Reviewing an antibody Fv against a YCII-related protein from Actinoplanes

This site on the Actinoplanes YCII-related domain-containing protein is mostly helical, and it mixes alanines and larger hydrophobic residues with charges of both signs. A binder has to cover the nonpolar surface while accommodating acids and bases that lie close together. All structures and outcomes here are computed, and none has been measured.

The target sequence is: MYLMISTYRAPLEQVDEARTAHLAFVDELQRAGVLVSAGRQDPPVGGILLLDVESEARAHELLADDPYVRQGLADYAATGWLPTRGVLADWKSPTA

The starting Fv is: VH: EVQLVESGGGLIQPGGSLRLSCAASGLTVSNYRMSWVRQAPGKGLEWVSVIDLLGNTSYADSVKGRFTISRDNSKNTLYLQMNSLRAEDTAVYYCARQGFTDSSWGQGTLVTVSS VL: DIQMTQSPSSLSASVGDRVTITCQASQDVKKLLNWYQQKPGKAPKLLIYDAKKLQTGVPSRFSGSGSGTDFTFTISSLQPEDIATYYCQQLAEPPLTFGQGTRLEIK

Modelled complex:
Amino acid sequence: MYLMISTYRAPLEQVDEARTAHLAFVDELQRAGVLVSAGRQDPPVGGILLLDVESEARAHELLADDPYVRQGLADYAATGWLPTRGVLADWKSPTA
Amino acid sequence: EVQLVESGGGLIQPGGSLRLSCAASGLTVSNYRMSWVRQAPGKGLEWVSVIDLLGNTSYADSVKGRFTISRDNSKNTLYLQMNSLRAEDTAVYYCARQGFTDSSWGQGTLVTVSS
Amino acid sequence: DIQMTQSPSSLSASVGDRVTITCQASQDVKKLLNWYQQKPGKAPKLLIYDAKKLQTGVPSRFSGSGSGTDFTFTISSLQPEDIATYYCQQLAEPPLTFGQGTRLEIK
């Protein structure tokens, strides 16, 4: 799994102008079965998407179409993660 | 620069089959939701089919059961298999990537279904 | 399925006129609505995305507004090169339905 942490590169008001399209993009990832979880950071300096994909490169490829990325409002950093505890330790892709 | 190039159109009799191809460059088809959209002569745009990032597909009722969208990621190519063709399937068929902040379209390939 | 009802189906206007085209969705599509221009023999060209945002290179005389179910596309001062058919499309859910189109002519 890949923990994709975004950092906003614009004021929150400007980021929020693209939020409807961003959430529609996140909903598409969820329907496709690659999204384990998503949320906005608190405080709201970015977002976090946990993706079930085969590589860091694949995670970045899919997120290149995020409206926040396309409009220069956010950048993603990736951290690979292997869950060993909690509810995600047994997670299975719903489309696999 | 993104380019989408459709091919495989032509004249076919009713009940026949065709496979359309859409060769992509400047984008990777597996990274995007990809669609086929058609336009009958003198008519409006009609959405036909979509394939998502994991290969899940959806179809307009008018083509369901007759058309199959697919892709070959190794060739970076989208396909539309069209079976049991009818006169009302006569149209220009566009391959499209339709994102939430932009879109890319091919120039279309003409399919004519006529006796 | 979400039905998109576009109005009018055709219109004729003079150079310099303000032109307005409407699109109504049968269900809430939020702001997930695109406007396209299509000239004869050409693929559609995206003008407006996310209901109101201009695509790069699109002249500022084009604008869009609305959210939910009711959307408006406006050309503030019609130019001769704006002769085309215009379409709305919802991107909220498949089938990604189009309006039936509005054919725009110059008087």

Binder residues carry H: or L: for the heavy or light chain, and target residues have no prefix. Numbering is sequential along each chain.

Trial 1 combines H:Asn31Asp and H:Leu53Ile. The asparagine in CDR-H1 hydrogen-bonds to Arg58 and rests against Glu61, while the leucine in CDR-H2 touches Leu62. According to the prediction, the pair makes the binder far worse at holding the target. No reliable pose emerges. An acid beside Glu61 may be repelled, but the two effects cannot be separated.

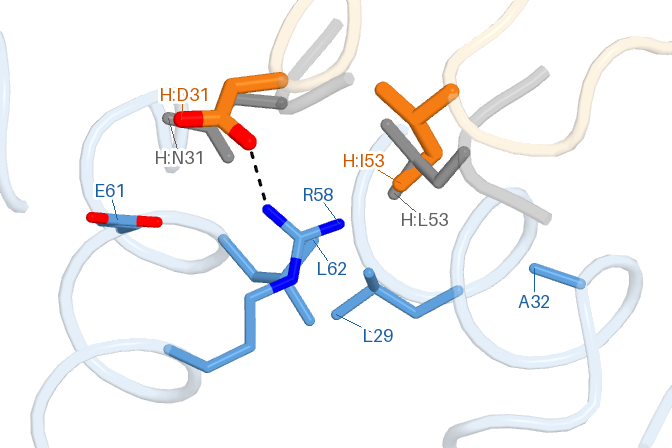
H:Leu53Ile and H:Asn31Asp near Ala32, Arg58, Glu61 and Leu62, with old side chains in gray, new ones in orange and target residues in blue. In every panel, a dashed line is a polar contact in that particular model; the text follows the consensus of the predictions, so the two can differ.

Trial 2 makes H:Arg97Lys and L:Lys53Phe. The CDR-H3 arginine forms a salt bridge with Asp65, close to Arg70, and the CDR-L2 lysine hydrogen-bonds to Gln71 and the Glu17 backbone. This variant is predicted to underperform the starting design, still the best so far. Its placement is uncertain, but phenylalanine cannot donate those hydrogen bonds, and lysine may reach Asp65 less well than arginine.

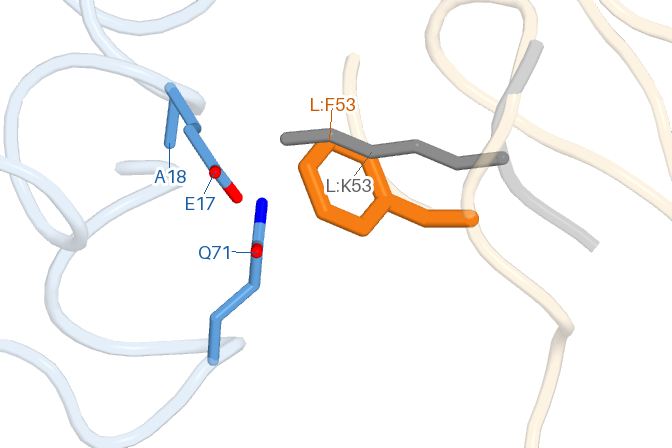
L:Lys53Phe with Glu17, Ala18 and Gln71.

Trial 3 pairs H:Phe100Met with L:Lys31Arg. The CDR-H3 phenylalanine lies against Ala24 and Phe25, and the CDR-L1 lysine against Thr20. There is reason to expect much weaker binding. The complex is not modelled reliably, though a flexible methionine plausibly covers this helix face less well than a flat ring.

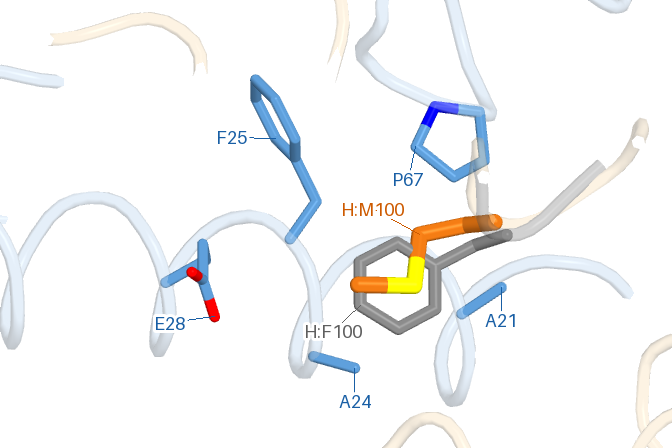
H:Phe100Met with Ala21, Ala24, Phe25, Glu28 and Pro67.

Trial 4 takes H:Asn31Asp, at the contact with Arg58 and Glu61, together with L:Leu33Val, where the leucine has no consistent target contact. The variant loses predicted affinity and has no dependable pose. The added acid is again a suspect, although a smaller L:33 could also disturb the support of CDR-L1.

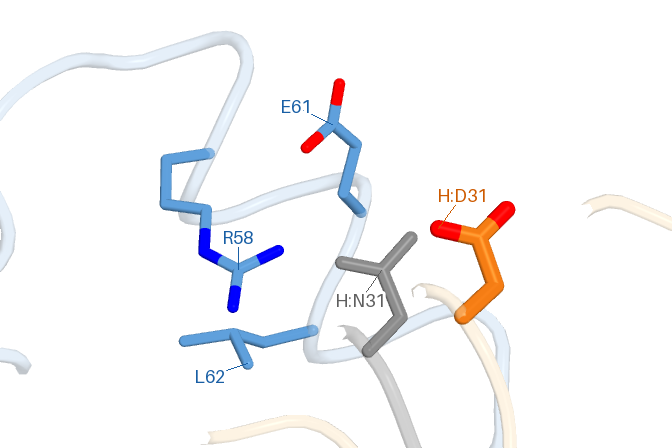
H:Asn31Asp with Arg58, Glu61 and Leu62.

Trial 5 lengthens two acids with H:Asp52Glu and L:Asp50Glu. The first aspartate grazes Ala32, and the second grazes Glu17 and Ala21. The prediction makes this binder worse at holding the target. Without a trustworthy pose the cause is open, but longer side chains may crowd the alanines or bring charge nearer Glu17.

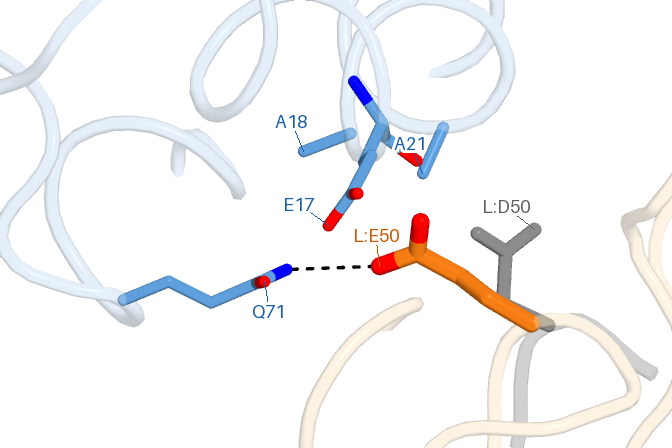
L:Asp50Glu with Glu17, Ala18, Ala21 and Gln71.

Trial 6 joins H:Leu53Ile, at the Leu62 contact, to L:Lys31Ile, at the Thr20 contact. The result is predicted to fall far short of the best design so far. It yields no credible pose, and the old contacts do not reveal whether one isoleucine or the combination is responsible.

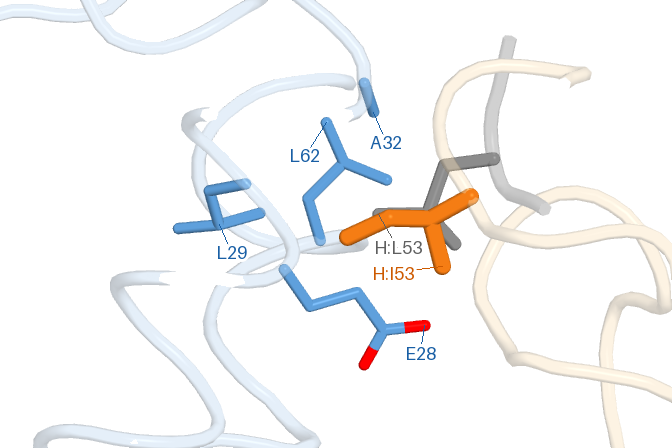
H:Leu53Ile laid onto the earlier design's pose, with Glu28, Leu29, Ala32 and Leu62.

Trial 7 makes H:Ser30Arg and L:Lys31Thr. The serine hydrogen-bonds to Arg58 through its backbone, and the lysine leans on Thr20. Binding is expected to be stronger, and both swaps are carried forward. H:Arg30 forms a salt bridge with Glu61 and lies along Arg58 despite their shared charge, while L:Thr31 only brushes Thr20. The bridge may help, but so may the shorter light-chain residue.

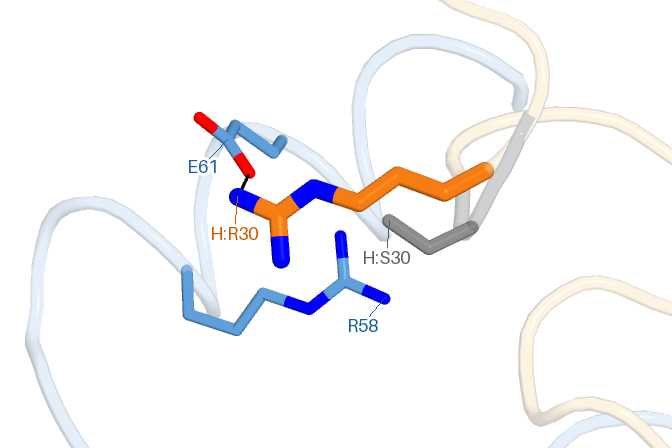
H:Ser30Arg with Arg58 and Glu61.

Trial 8 introduces H:Arg30Val and H:Phe100Val. The arginine contacts Arg58 and Glu61, and the phenylalanine now spans Ala24, Phe25 and Glu28. The variant loses much of its predicted affinity and cannot be placed with confidence. Valine offers no salt bridge and is probably too short to cover the ring's patch.

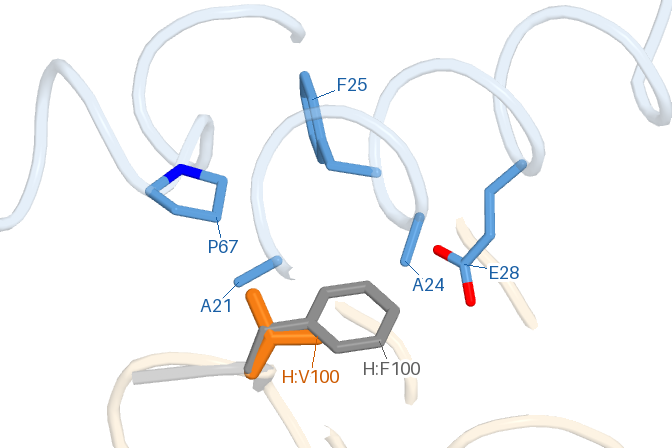
H:Phe100Val laid onto the earlier design's pose, with Ala24, Phe25, Glu28 and Pro67.

Trial 9 combines H:Arg30Asp, at the Glu61 salt bridge, with H:Tyr32His, where the tyrosine rests on Asp65. According to the prediction, the binder is about as good as before at holding the target, and neither swap is kept. H:Asp30 hardly reaches Arg58, and H:Phe100 loses touch with Glu28, but H:His32 hydrogen-bonds to Asp65. Either that bond offsets the losses or the bridge contributes little.

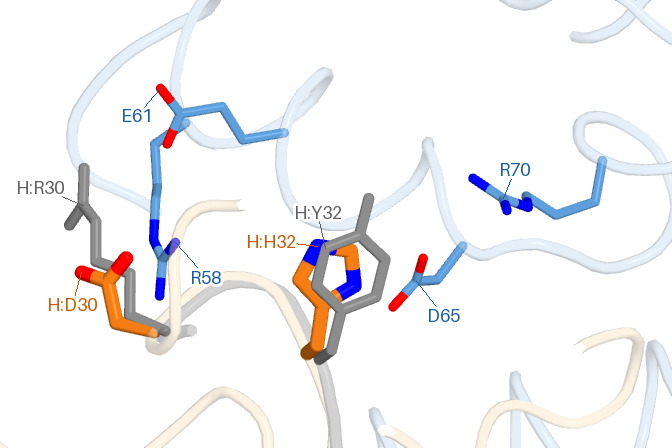
H:Arg30Asp and H:Tyr32His with Arg58, Glu61, Asp65 and Arg70.

Trial 10 pairs H:Leu53Thr with H:Phe100Met. The leucine touches Leu62 and makes a backbone hydrogen bond to Arg58, while the ring covers Ala24, Phe25 and Glu28. This binder is predicted to underperform the best design so far by a wide margin. No firm pose results, and weakening two hydrophobic contacts at once is a likely cause.

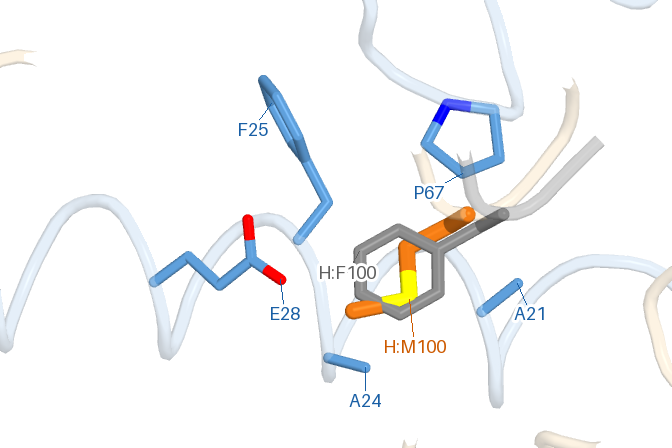
H:Phe100Met with Ala24, Phe25, Glu28 and Pro67.

Trial 11 makes H:Phe100Val and L:Leu32Val. The two old residues share a helix, with the ring on Ala24, Phe25 and Glu28 and the leucine on Thr20, Ala21 and Ala24. There is reason to expect far weaker binding. The pose is unresolved, but alanines project so little that the binder probably has to supply the reach, and both valines shorten it.

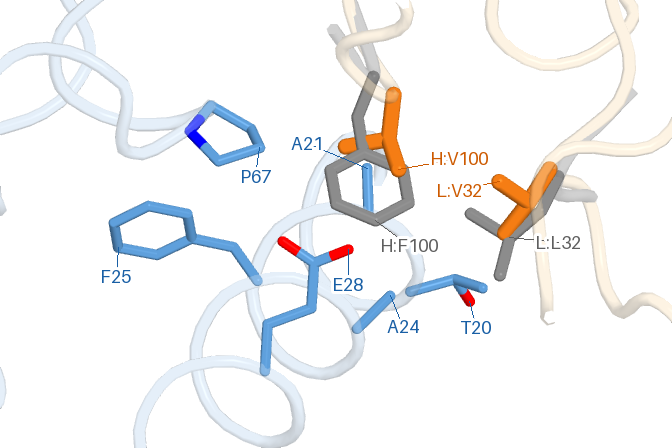
H:Phe100Val and L:Leu32Val laid onto the earlier design's pose, with Thr20, Ala21, Ala24 and Phe25.

Trial 12 brings H:Arg33Ile and H:Leu53Lys. The arginine lies against Glu28 and forms a salt bridge with it, and the leucine contacts Leu62 and Arg58. Predicted affinity drops sharply, with no reliable pose. Glu28 presumably loses a polar partner just as a charge arrives at the nonpolar Leu62 contact.

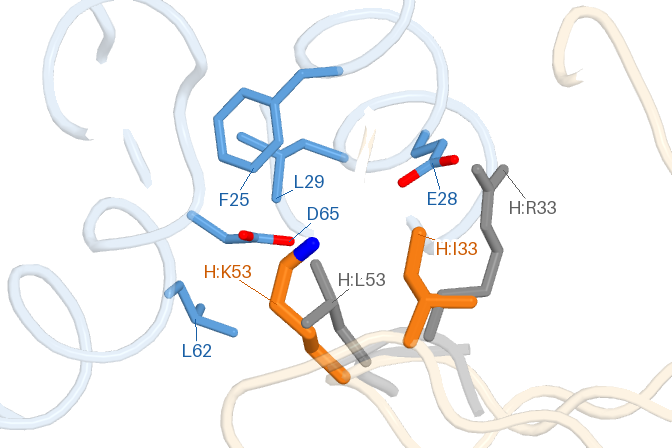
H:Leu53Lys and H:Arg33Ile with Phe25, Glu28, Leu29 and Leu62.

Trial 13 combines H:Tyr32Trp with L:Tyr49Met. The first tyrosine sits against Asp65, and the second, a framework residue, against Gln71. The prediction makes the binder much worse at holding the target. Its placement is uncertain. Tryptophan may be too bulky beside Asp65, although the framework swap could also contribute.

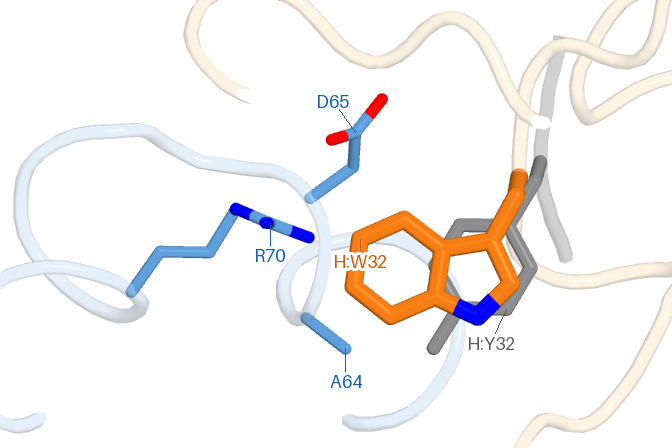
H:Tyr32Trp with Ala64, Asp65 and Arg70.

Trial 14 makes H:Arg33Tyr and H:Leu54Phe. The arginine pairs with Glu28, and the CDR-H2 leucine covers Ala32 and Val34. The variant is predicted to roughly match the best design so far, which stays unchanged. H:Tyr33 rests on Glu28 and hydrogen-bonds to its backbone, suggesting that a neutral donor can stand in for the salt bridge. H:Phe54 keeps only the Val34 contact.

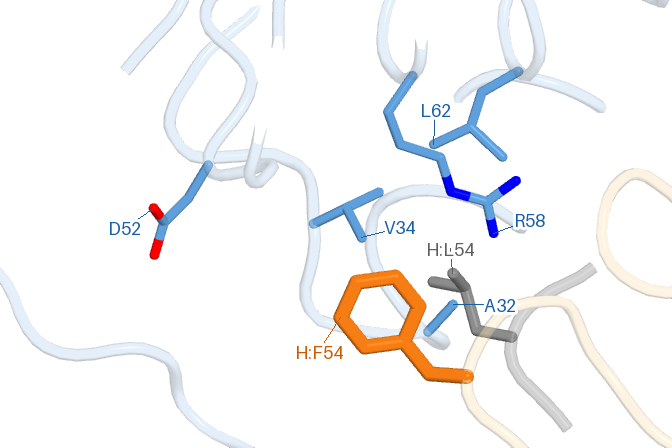
H:Leu54Phe with Ala32, Val34, Arg58 and Leu62.

Trial 15 pairs H:Leu54Thr, at the contact with Ala32 and Val34, with H:Gln98Phe, where the CDR-H3 glutamine has no regular target partner. Binding is expected to be much stronger, and both swaps are carried forward. H:Thr54 hydrogen-bonds to the Ala32 backbone and touches Ala32 and Thr95, while H:Asp52 now settles against Ala32. A small hydroxyl-bearing residue may let the loop sit closer. H:Phe98 makes no lasting target contact, but it could help by shaping CDR-H3.

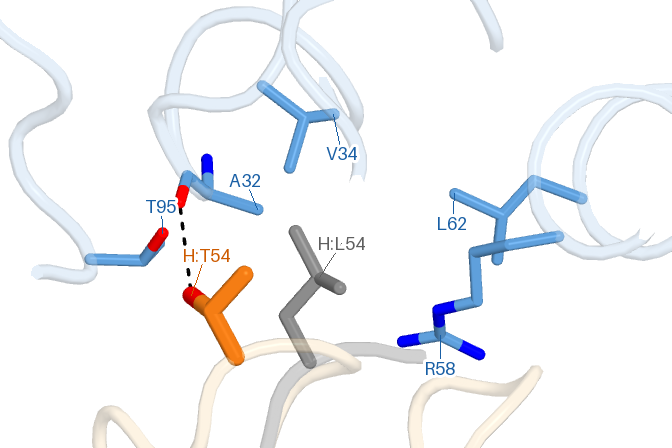
H:Leu54Thr with Ala32, Val34 and Thr95.

Trial 16 introduces H:Asn31Asp and H:Asn56Tyr. H:Asn31 now hydrogen-bonds to both Arg58 and Glu61 and touches Leu62, while H:Asn56 in CDR-H2 skims Arg31 and Ala32. The variant suffers a large loss of predicted affinity. H:Asp31 gains a salt bridge with Arg58 but presses against the like-charged Glu61, and H:Tyr56 finds no steady partner. The backbone bond from H:Arg30 to Arg58 and the H:Asp52 contact with Ala32 both disappear. A neutral amide probably suits this spot because it can serve either charge.

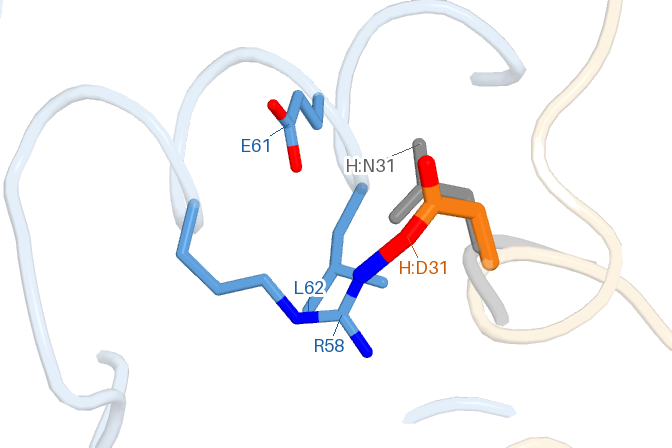
H:Asn31Asp with Arg58, Glu61 and Leu62.

Trial 17 combines H:Leu53Ile with L:Tyr49Asn. The leucine now touches Ala32, Val34 and Leu62 and bonds to Arg58 through its backbone, while the tyrosine only grazes Gln71. According to the prediction, the binder is better at holding the target, and both swaps are kept. H:Ile53 retains all those contacts except Val34, and L:Asn49 has no consistent one. H:Thr101 stops packing against Arg70, and L:Lys53 loses its bond to Gln71, so the contacts do not explain the gain. Given trials 1 and 6, the effect of isoleucine seems to depend on the accompanying residues.

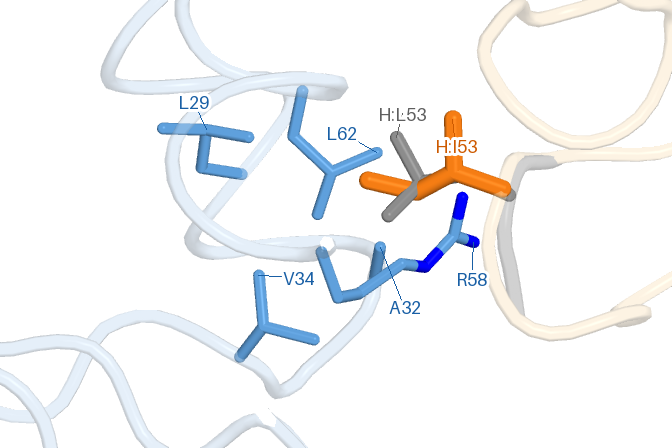
H:Leu53Ile with Ala32, Val34, Arg58 and Leu62.

Trial 18 makes H:Tyr32Phe and H:Asp102Met. The tyrosine lies on Asp65, and the CDR-H3 aspartate forms a salt bridge with Arg70. This binder is predicted to underperform the best design so far. H:Phe32 keeps the Asp65 contact, but H:Met102 scarcely reaches Arg70. The lost bridge is the likelier cause, though the missing hydroxyl may count too.

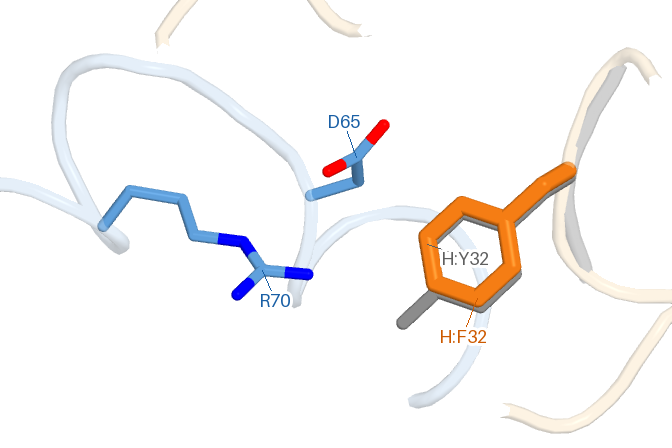
H:Tyr32Phe with Asp65 and Arg70.

The best design overall comes from trial 17 and carries H:Ser30Arg, H:Leu53Ile, H:Leu54Thr, H:Gln98Phe, L:Lys31Thr and L:Tyr49Asn. It has a confidently modelled interface and is predicted to bind far better than the start.

Its sequence is: VH: EVQLVESGGGLIQPGGSLRLSCAASGLTVRNYRMSWVRQAPGKGLEWVSVIDITGNTSYADSVKGRFTISRDNSKNTLYLQMNSLRAEDTAVYYCARFGFTDSSWGQGTLVTVSS VL: DIQMTQSPSSLSASVGDRVTITCQASQDVKTLLNWYQQKPGKAPKLLINDAKKLQTGVPSRFSGSGSGTDFTFTISSLQPEDIATYYCQQLAEPPLTFGQGTRLEIK

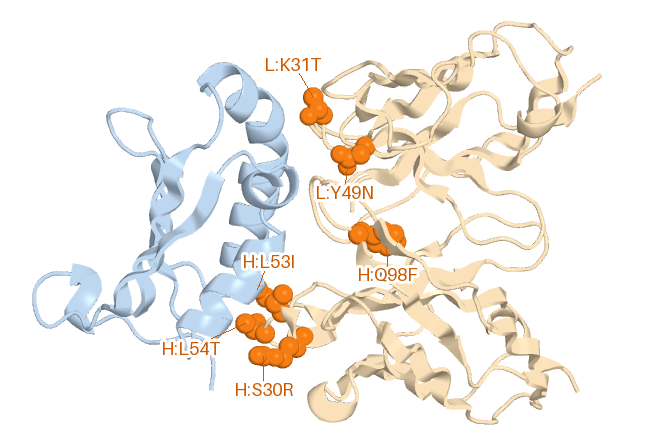
The whole final complex, with the target in pale blue, the binder in pale orange and side chains that differ from the start as orange spheres.

Every swap came with a partner, so preferences at single positions remain inferences. The predictions favor broad hydrophobic cover from Thr20 to Phe25, supplied by phenylalanine at H:100 and leucine at L:32. They also favor an aliphatic side chain at H:53 against Leu62, and a small hydrogen-bonding residue at H:54 beside the Ala32 backbone.

Around these, the predictions favor matched polar partners: H:Arg97 for Asp65, H:Asp102 for Arg70, L:Lys53 for the Glu17 backbone, arginine or tyrosine at H:33 for Glu28, and neutral asparagine at H:31 by Arg58 and Glu61. H:Arg30 pairs with Glu61 but appears replaceable, and H:32 accepts tyrosine or histidine. They weigh against an acid at H:31, methionine or valine at H:100, lysine or threonine at H:53, tryptophan at H:32, and longer acids at H:52 and L:50.